Recognition of RecF by a designed nanobody

An arginine projecting from a helix, with a lysine one turn away, marked the site in this study. Such a residue offers a partner a positive charge, several hydrogen-bond donors and a long side chain to pack against. The target was the DNA replication and repair protein RecF of Pseudoalteromonas atlantica, and the binder was a nanobody. None of these nanobodies was made or assayed, and all structures and binding effects were predictions.

Target sequence: MKLDSVQIRNLRNLQHVTFKPSHGVNFILGINGSGKSSILEAIHYLGFGRSFRTSKHKNVIQNEQESFTVFCECLEDSTTQRLGLSRSINDTVSVSINGIKGNKVSDLVSLLPVQIFTPQSSDILLGAPKLRRKYIDWCLFHVEHSFLTCSNAYSRLLKHNNALCRKQQVGYANPQRVYWTDLLAQYGSELTEFRNAMMTRLIPLITSNLAQFLPEFCVEISYYRGWEKGLELNEALTKSADRDYKNGYISVGPHKADVRFKISGKPAQEVLSRGQLRMLVAALQLATTQCLMSYTQKTCIFLLDDVGAELDAAKREVFIDRLLESNTQLFVTAIEEHQLEFIDKYQNKKMFHVEHGQVREES

Starting nanobody: EVQLVESGGGLVQPGRSLTLSCAASGFTFSEYDYSWYRQAPGKQRELVAAIYGGSTLYADSVKGRFTISRDNAKNSIYLQMNSLRPEDTALYYCAAELTWLFSGTEDTDYWGQGTQVTVSS

In silico complex, binder last:
């Protein structure tokens, strides 16, 4: 689905904002502090149920307000869909789909695949393996209908098995621990099968994108599943059991998985400059956008925050062109219009100016 | 404010049934996954049953005897306990947890105060 209209209330400095985006590319201009990133944050909230800027929902609510609200209208098969999310200071979340309340956040976010590219997006490569697992899992969530249930089951079982390890560490044995560990292995193996299949789809796309963004490097991409090669997960859990009981946590499984990027045998993050790492991230996010279109026919909403600071002019244009080729609805923020001199070539575009939390469409 | 309130506990004879209820308020009920835990005197807290999406998990000791269910319209979670045994005697807790992929908070676990189940002659 693509956004036809957006309404934002009481989100940071955005008291009441309404605008009608293009289905193509939307350029959002404003100085720092004007509210341009807050517009992206609102759209991001519809696609993730959380902010990309803060883990604390109170920081997103406008000062002295009880809640914020984001509402949109989308077109799907000639039918207008009406989607809304509200979040209060007391962390009450309300989701509305076509006027019906009581929906899950997962119901809303499954309708609106959203990705974001920010100055902090290099954290996918520089940060902990958890961020790279989230990269794969975002694509799985939108492509594989049974993924969320499997992932939630594994997470619950992992928490329970970790608690059993901590109790064993202090001398309390649970007589059912083998049962719980075997069940963890069952869901962990299923989760790993999902991720292996997804990586098989993504690696060719990432490799093709890297030929355009980093042609001077041969980046080797591999998936570490989270345990020793040649073992079934139940065997790996049995082998690690004594260590896990001593340490108080499960040390093997898909929760320890990682995606590894190497250049000439070295981690790519040790070889690439900061600008080159951003290009690797761009190649990754383009690949998930391409995968989503190929397998689900869904359009992605793609948010480019501060594109002028993160990519040189030639790379910006290539990235935007490749996203638009994937039938993506784009929202691009920039400080100055000269950072977007290539935009005249796009026919399906709109320009918005943001000042003091107010949005004006350029005619 | 977030609250989970258990009810339906009591003293019962072996072989009888009880239904535990957990009423949830102060958050969007459908967003969470739910579980029942129990703690017998001098024992560690153990998972009894969990419900996530359309799927359920059970402890081996209760499988086939206990059934977890949820009613989104009533913001309630239930534990049907059949063929009760003396070893089922415990304080039973309801717990709520957000899904990890789309969690909106870092503190995702909420717990009830518990309801006592005693199975004895």
């Amino acid at each position: 689905m693509k956004l036809d209209s957006v309404q934002i209330r009481n989100l940071r400095n955005l008291q009441h904002v309404t605008f009608k985006p293009s289905h193509g590319v939307n350029f959002i201009l404003g100085i720092n502090g004007s509210g341009k990133s807050s517009i992206l944050e609102a759209i991001h909230y519809l696609g993730f149920g959380r902010s990309f800027r803060t883990s604390k929902h109170k920081n997103v609510i406008q000062n002295e307000q009880e809640s914020f609200t984001v509402f949109c209208e989308c077109l799907e098969d000639s039918t207008t869909q009406r989607l809304g999310l509200s979040r209060s200071i007391n962390d009450t979340v309300s989701v509305s789909i076509n006027g019906i309340k009581g929906n899950k956040v997962s119901d809303l976010v499954s309708l609106l695949p959203v990705q974001i590219f920010t100055p902090q997006s290099s954290d996918i490569l520089l940060g902990a393996p958890k961020l790279r697992r989230k990269y794969i899992d975002w694509c799985l969530f939108h492509v594989e209908h049974s993924f969320l249930t499997c992932s939630n089951a594994y997470s619950r079982l992992l928490k329970h098995n970790n608690a059993l390890c901590r109790k064993q560490q202090v001398g309390y044995a649970n007589p059912q621990r083998v049962y719980w560990t075997d069940l963890l292995a069952q869901y962990g193996s299923e989760l790993t099968e999902f991720r292996n299949a997804m990586m098989t789809r993504l690696i060719p796309l990432i490799t093709s994108n890297l030929a355009q963004f980093l042609p001077e490097f041969c980046v080797e991409i591999s998936y570490y599943r989270g345990w020793e090669k040649g073992l079934e997960l139940n065997e790996a859990l049995t082998k690690s059991a004594d260590r896990d009981y001593k340490n108080g946590y499960i040390s093997v499984g898909p929760h320890k998985a990682d995606v590894r990027f190497k250049i000439s045998g070295k981690p790519a993050q040790e070889v690439l400059s900061r600008g080159q790492l951003r290009m690797l991230v761009a190649a990754l996010q383009l690949a998930t956008t391409q995968c989503l279109m190929s397998y689900t026919q869904k359009t992605c909403i793609f948010l480019l925050d501060d594109v002028g600071a993160e990519l040189d002019a030639a790379k910006r244009e290539v990235f935007i062109d490749r996203l638009l080729e994937s039938n993506t609805q784009l929202f691009v923020t920039a400080i100055e219009e000269h950072q977007l001199e290539f935009i005249d070539k796009y026919q399906n575009k709109k320009m918005f100016h943001v000042e003091h939390g107010q949005v004006r469409e350029e005619s | 404010e977030v609250q989970l309130v258990e009810s339906g506990g009591g003293l019962v004879q072996p072989g009888r049934s009880l239904t535990l209820s957990c009423a949830a308020s102060g958050f969007t009920f459908s967003e969470y996954d739910y579980s029942w835990y129990r703690q017998a005197p001098g024992k560690q807290r153990e998972l009894v049953a969990a419900i996530y999406g359309g799927s359920t998990l059970y402890a081996d000791s209760v499988k086939g005897r206990f059934t977890i269910s949820r009613d989104n319209a009533k913001n309630s979670i239930y534990l049907q306990m059949n063929s009760l045994r003396p070893e089922d005697t415990a304080l039973y807790y309801c717990a709520a947890e957000l899904t990890w992929l789309f969690s909106g908070t870092e503190d995702t676990d909420y717990w009830g105060q518990g309801t006592q189940v005693t199975v004895s002659s």

Residues were numbered sequentially along each chain, not by an antibody scheme. The arginine was target R156, and both it and K159 formed salt bridges with binder E97 in CDR3. Further along that loop, binder L101 and F102 lay against target phenylalanines. CDR2 and the adjoining framework covered target A153, L157, W180 and Y187, while CDR1 reached target V93, G102 and K104. Each variant was built on the running best, initially this starting design, and compared with it.

1. The first variant was A50L/F102Y. Binder A50, in CDR2, had only grazed target R156, whereas binder F102 had rested on target F48 and F141. The pair scored below the starting design. No reliable pose emerged, and the two mutations could not be judged separately.

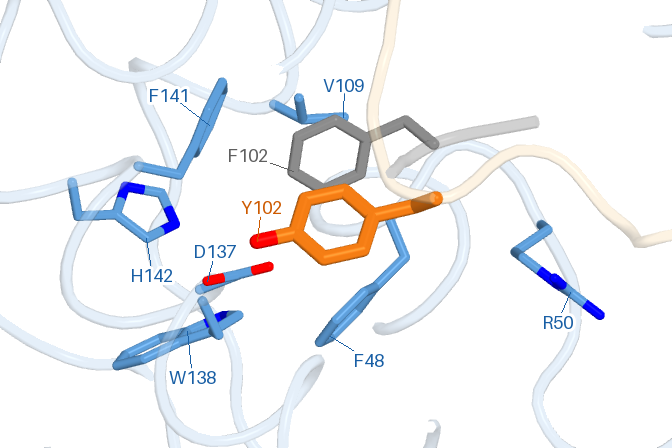
F102Y is shown near target F48, W138 and F141, with the old side chain gray, the new one orange and target residues blue. Throughout, dashed lines are the polar contacts of just the one model drawn; a bond that most other predictions lack is treated as absent in the text.

2. A50L/L98T combined the same mutation beside target R156 with one at a CDR3 leucine that had no lasting target contact. The predicted effect was negative. The nanobody could not be placed with confidence, leaving no contacts to explain the decline.

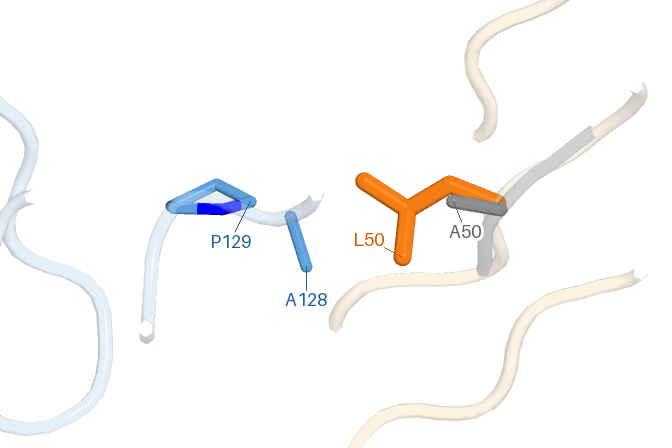
A50L is shown near target A128 and P129, with the old binder superimposed on the new pose.

3. A50L alone replaced the alanine at the edge of target R156. It scored level with the starting design and was not kept. The leucine packed against the arginine without evident benefit. The two earlier losses therefore probably arose from the accompanying mutations, alone or together with the leucine.

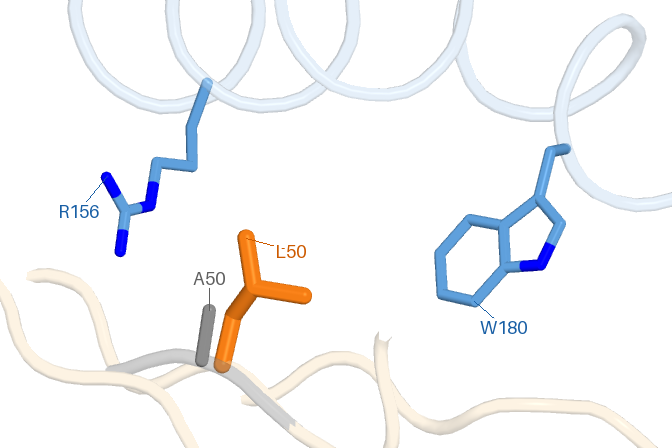
A50L is shown with target R156 and W180.

4. G26H/Y52T/L57I/E97D altered all three CDRs. Binder G26 had brushed target T92, and binder Y52 had lain on target T149 and A153 while hydrogen bonding to Y187. Binder L57 had touched target L157 and Y187, and binder E97 had paired with target R156 and K159. Predicted binding was essentially unchanged, and the starting design stayed. In a shifted pose, the backbone of binder H26 bonded to target T92, binder T52 met target N152, and binder I57 met target A153 and L157. The shorter aspartate preserved both salt bridges. The new contacts may have offset those lost at target Y187.

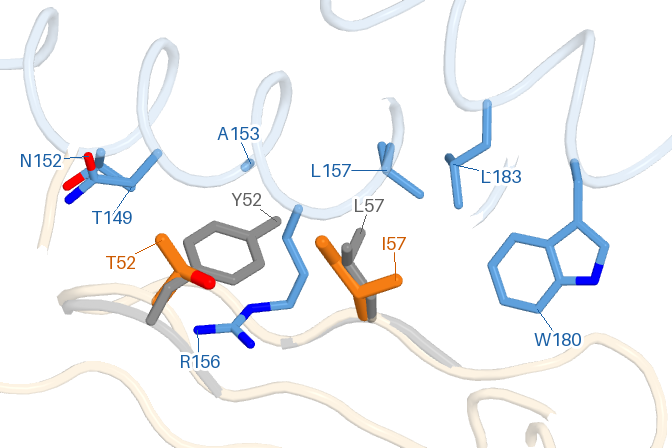
L57I and Y52T are shown with target T149, N152, A153 and L157.

5. In A50L/L101M/S103E, the leucine beside target R156 came with two CDR3 mutations. Binder L101 had nestled against target F141 and F147, and binder S103 had skimmed target R50. The variant underperformed in silico. Without a dependable pose, it was unclear whether the flexible methionine, the added charge or the combination was responsible.

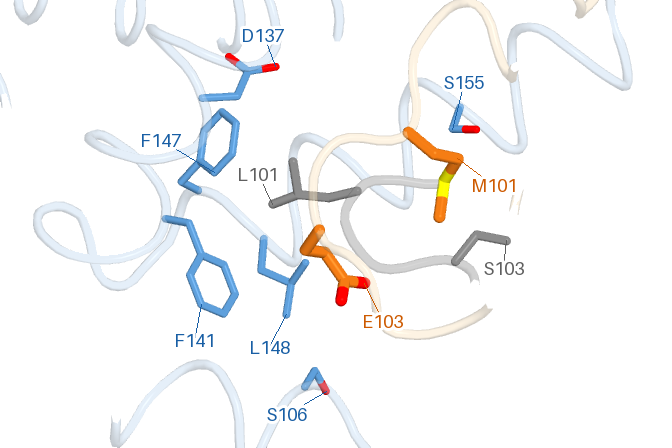
L101M and S103E are shown with target D137, F141 and F147.

6. A50M/L98T/T99V/W100N/L101W changed one CDR2 residue and four consecutive CDR3 residues. Of these, only L101 had been well engaged, on target F141 and F147. Binder A50 and T99 had lightly touched target R156 and N152, respectively. The variant scored slightly above the starting design and became the running best. Binder M50 lay against target R156, the backbones of binder E97 and T98 hydrogen bonded to that arginine, and binder W101 leaned on target K134. Binder V99 and N100 made only glancing contacts. Fuller engagement of the arginine may have helped, although no single mutation could be credited.

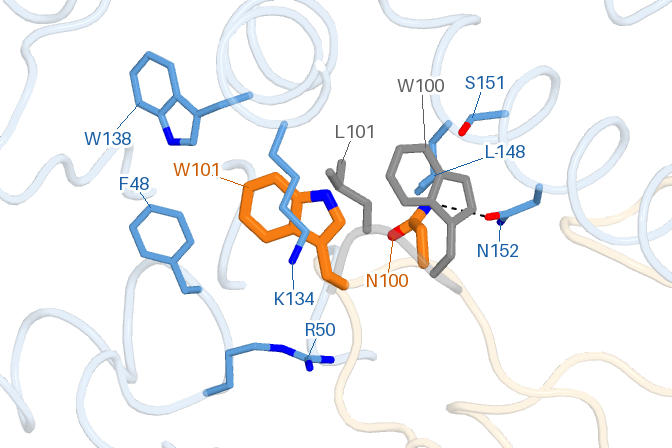
L101W and W100N are shown with target R50, K134, S151 and N152.

7. F27R/N100D/D107S changed the charge at three loosely engaged positions. Binder F27, in CDR1, had grazed target D91 and T92, and binder N100 had grazed target R50, S151 and N152. Binder D107 had no regular partner. By the model, this variant was far less likely to bind. It gave no trustworthy pose from which to identify a cause.

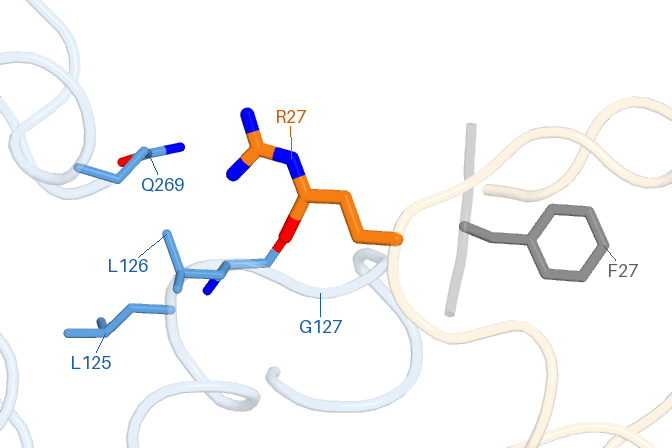
F27R is shown near target L125, L126 and Q269, with the old binder superimposed on the new pose.

8. W101F/F102W exchanged neighbouring aromatic residues in CDR3. Binder W101 had contacted target K134, and binder F102 had sat among target V109, W138 and F141. The exchange was predicted to diminish binding. The pose was uncertain, but since the loop's composition was unchanged, the placement of each ring apparently mattered.

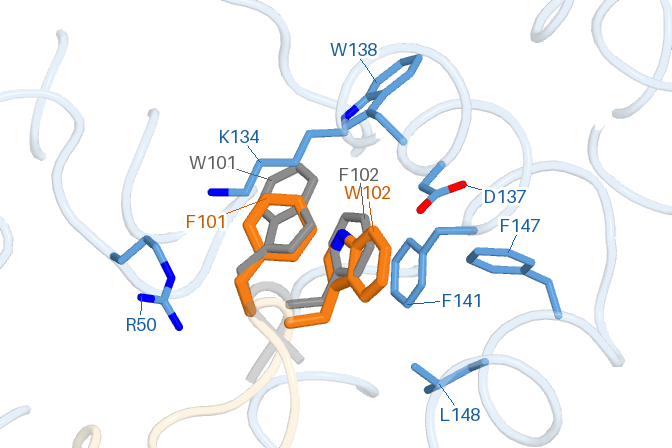
F102W and W101F are shown with target K134, W138 and F141.

9. M50F replaced the CDR2 methionine that lay against target R156. It outperformed the running best in silico and was carried forward. The phenylalanine packed against the same arginine, although the backbones of binder E97 and T98 lost their hydrogen bonds to it. A flat ring can cover an arginine and attract its charge through a cation–π interaction, which might explain why phenylalanine helped where leucine had not.

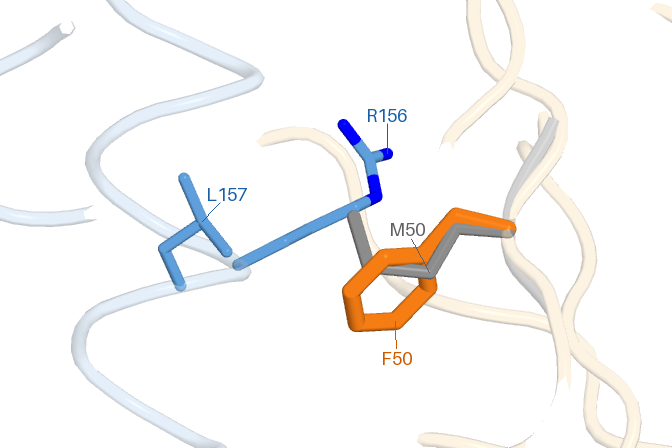
M50F is shown with target R156 and L157.

10. E106V removed a CDR3 charge from mixed surroundings. The glutamate had formed a salt bridge with target R87 but had also pressed against the like-charged target D91. The predicted effect was strongly positive, and the variant became the running best. The pose shifted, with the valine against target S155, R156 and K159 and its backbone hydrogen bonded to that lysine. CDR1 left target V93, binder D33 gained a salt bridge with target K104, and binder F50 reached target L157. Relief of repulsion, together with a nonpolar fit against the stems of the basic side chains, probably favored the new arrangement.

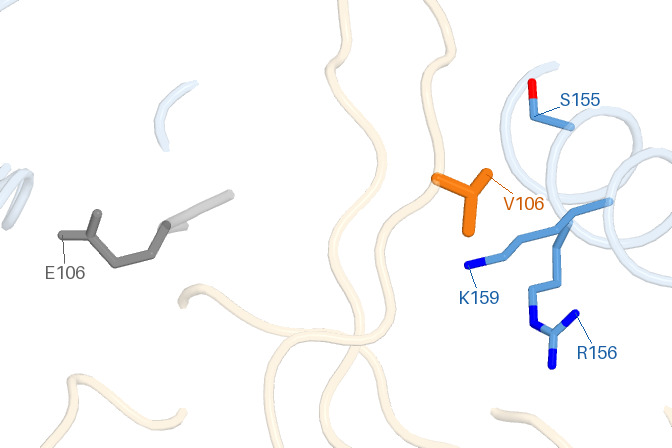
E106V is shown with target S155, R156 and K159, with the old binder superimposed on the new pose.

11. N100D placed a negative charge on a CDR3 residue that by then had no persistent target contact. It was predicted to boost binding and was retained. The aspartate formed a salt bridge with target R50. Because asparagine and aspartate are nearly the same size, charge was the likely source of the gain. The same mutation had been part of the poor seventh variant, but with two companions and before the pose shifted.

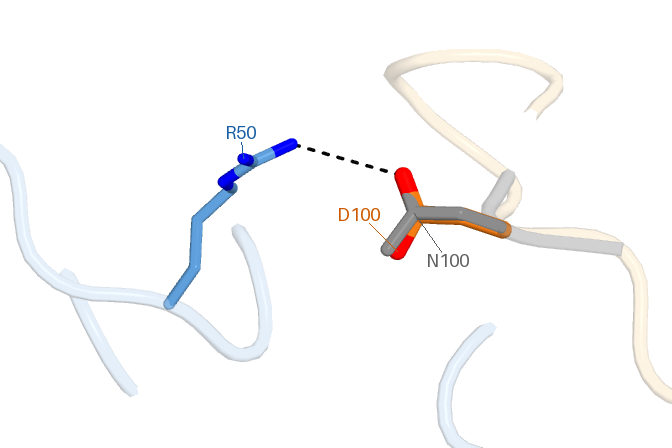
N100D is shown with target R50.

12. T108M lengthened a CDR3 side chain that had only just reached target K159. The variant scored far below the running best, and no convincing pose was found. So faint a contact did not explain the loss. The β-branched, hydroxyl-bearing threonine may instead have supported the shape of the loop.

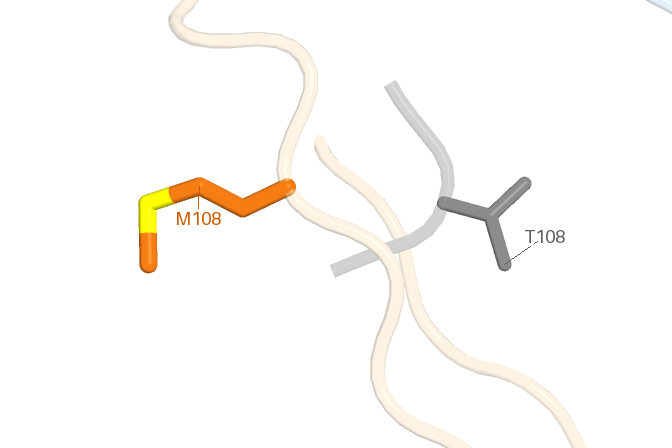
T108M is shown with the old binder superimposed on the new pose and no target residue near enough to draw.

13. S30N/D107S altered CDR1 and CDR3. Binder S30 had hydrogen bonded to the backbone of target G102, and binder D107 had brushed target K159. The predicted effect was neutral, so the running best stood. The asparagine lost the hydrogen bond, and the new serine remained peripheral. Around target R156, binder D33 and V99 gained contacts while binder Y37 and E97 lost some, changes that may have cancelled out.

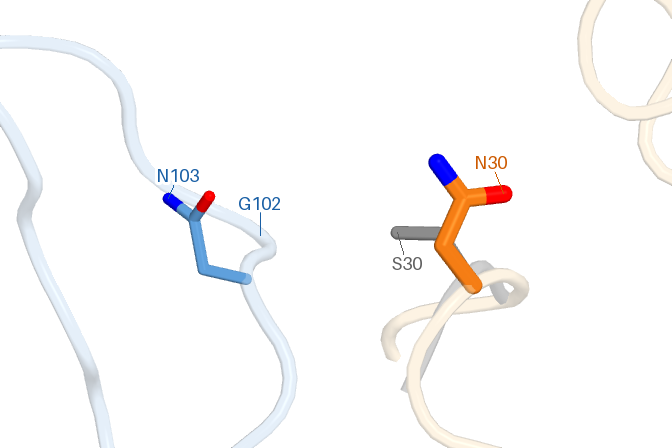
S30N is shown with target G102 and N103.

14. F102Y, this time alone, added a hydroxyl to a CDR3 ring that now lay against target F48, R50 and K134. By the model, the variant was slightly more likely to bind, and it became the running best. The tyrosine kept the same three partners, and binder V99 settled against target R156. A more polar ring may have suited the two basic neighbours, though no new hydrogen bond appeared. In the first variant, this mutation had been accompanied by A50L and had started from a more hydrophobic setting.

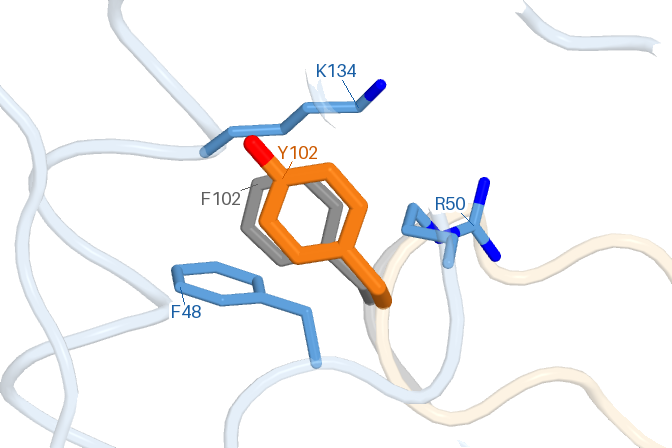
F102Y is shown with target F48, R50 and K134.

15. G54D/T105E put acidic residues at a CDR2 and a CDR3 position, neither in steady contact with RecF. It underperformed the running best in silico. Neither carboxylate found a target partner, while binder T28 lost its contact with target G102 and binder L57 its contact with target L183. The cost was probably indirect, perhaps through altered loop conformation.

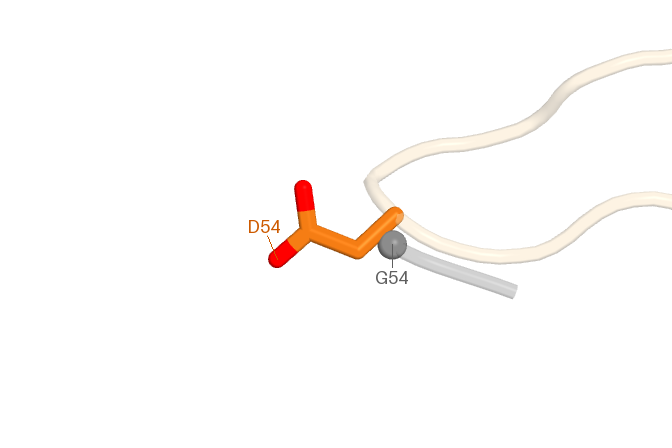
G54D is shown with no target residue near enough to draw.

16. S103T added a methyl group to a CDR3 serine at the fringe of target R50 and K134. It scored about the same as the running best and was not adopted. The threonine touched both residues just as lightly, which suggested that the methyl had little to pack against.

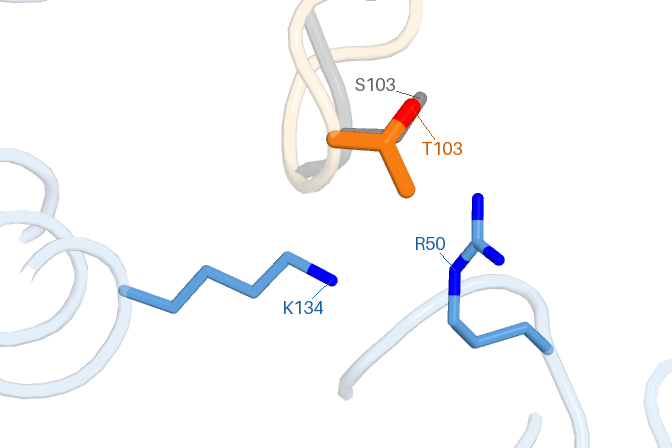
S103T is shown with target R50 and K134.

17. T108M was tried on the design now carrying binder Y102, where the threonine still skimmed target K159. The mutation was predicted to diminish binding. A pose was obtained this time, but the methionine merely grazed target R156 and K159, and packing contacts with target G102, Q176 and L183 were lost elsewhere. This again suggested a structural role for the threonine.

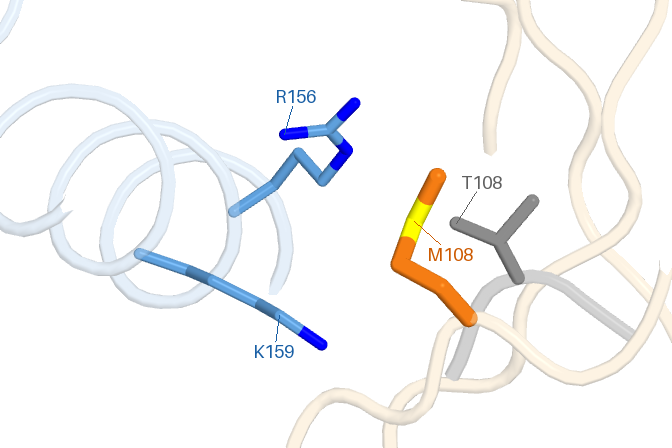
T108M is shown with target R156 and K159.

18. D33W/G53T/V99N changed one residue in each CDR. Binder D33 had formed salt bridges with target K104 and R156, binder G53 had lacked a stable contact, and binder V99 had rested on target N152 and R156. The predicted effect was strongly negative. In a shifted pose, the tryptophan lay against target R156, the threonine hydrogen bonded to target K104, and the asparagine to the arginine. Binder F50 no longer packed against that arginine. The neutral contacts probably failed to replace two salt bridges and the phenylalanine's packing, although the mutations were not tested separately.

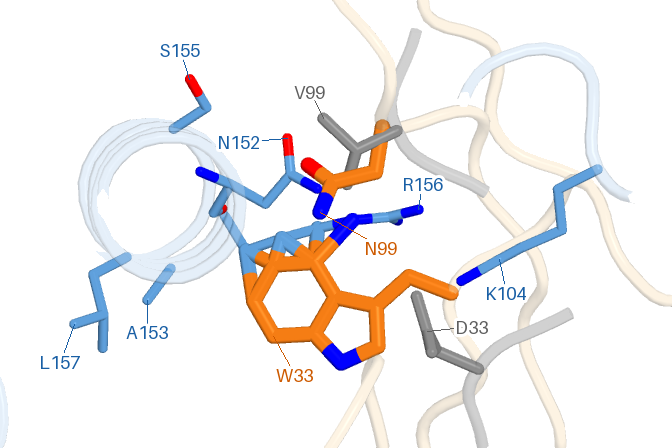
V99N and D33W are shown with target K104, N152 and R156.

The best design overall was variant 14, which scored far above the start and had a confidently predicted interface. Relative to the starting nanobody, it carried A50F/L98T/T99V/W100D/L101W/F102Y/E106V.

Final sequence: EVQLVESGGGLVQPGRSLTLSCAASGFTFSEYDYSWYRQAPGKQRELVAFIYGGSTLYADSVKGRFTISRDNAKNSIYLQMNSLRPEDTALYYCAAETVDWYSGTVDTDYWGQGTQVTVSS

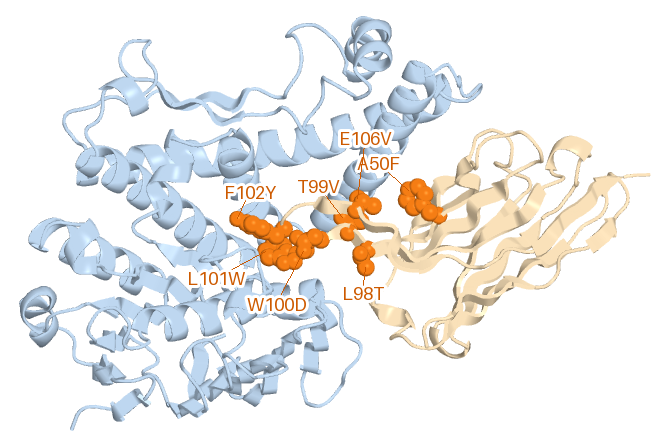
The final complex is shown with the target pale blue, the binder pale orange and the side chains that differ from the start as orange spheres.

The predictions favored a binder that surrounded target R156 with both nonpolar surface and negative charge. An aromatic ring at binder position 50 and a small hydrophobic residue at 106 had the clearest support from single mutations. Binder V99 added packing, and binder D33 and E97 supplied the salt bridges. At a second patch, the model preferred an aspartate at binder position 100, facing target R50. Beside it, binder W101 lay on target F48, V109 and F141, and tyrosine was marginally preferred to phenylalanine at binder position 102. Binder L47, Y52, L57 and A59, unchanged from the start, covered the helical surface around target W180 and Y187.

The predictions disfavored glutamate at binder position 106 and methionine at 108. They also went against combinations that exchanged the rings at binder positions 101 and 102, added acids without partners, or removed binder D33. On this basic site, added negative charge was favored where it met a particular basic side chain, and the largest predicted gain came from replacing an acid with valine.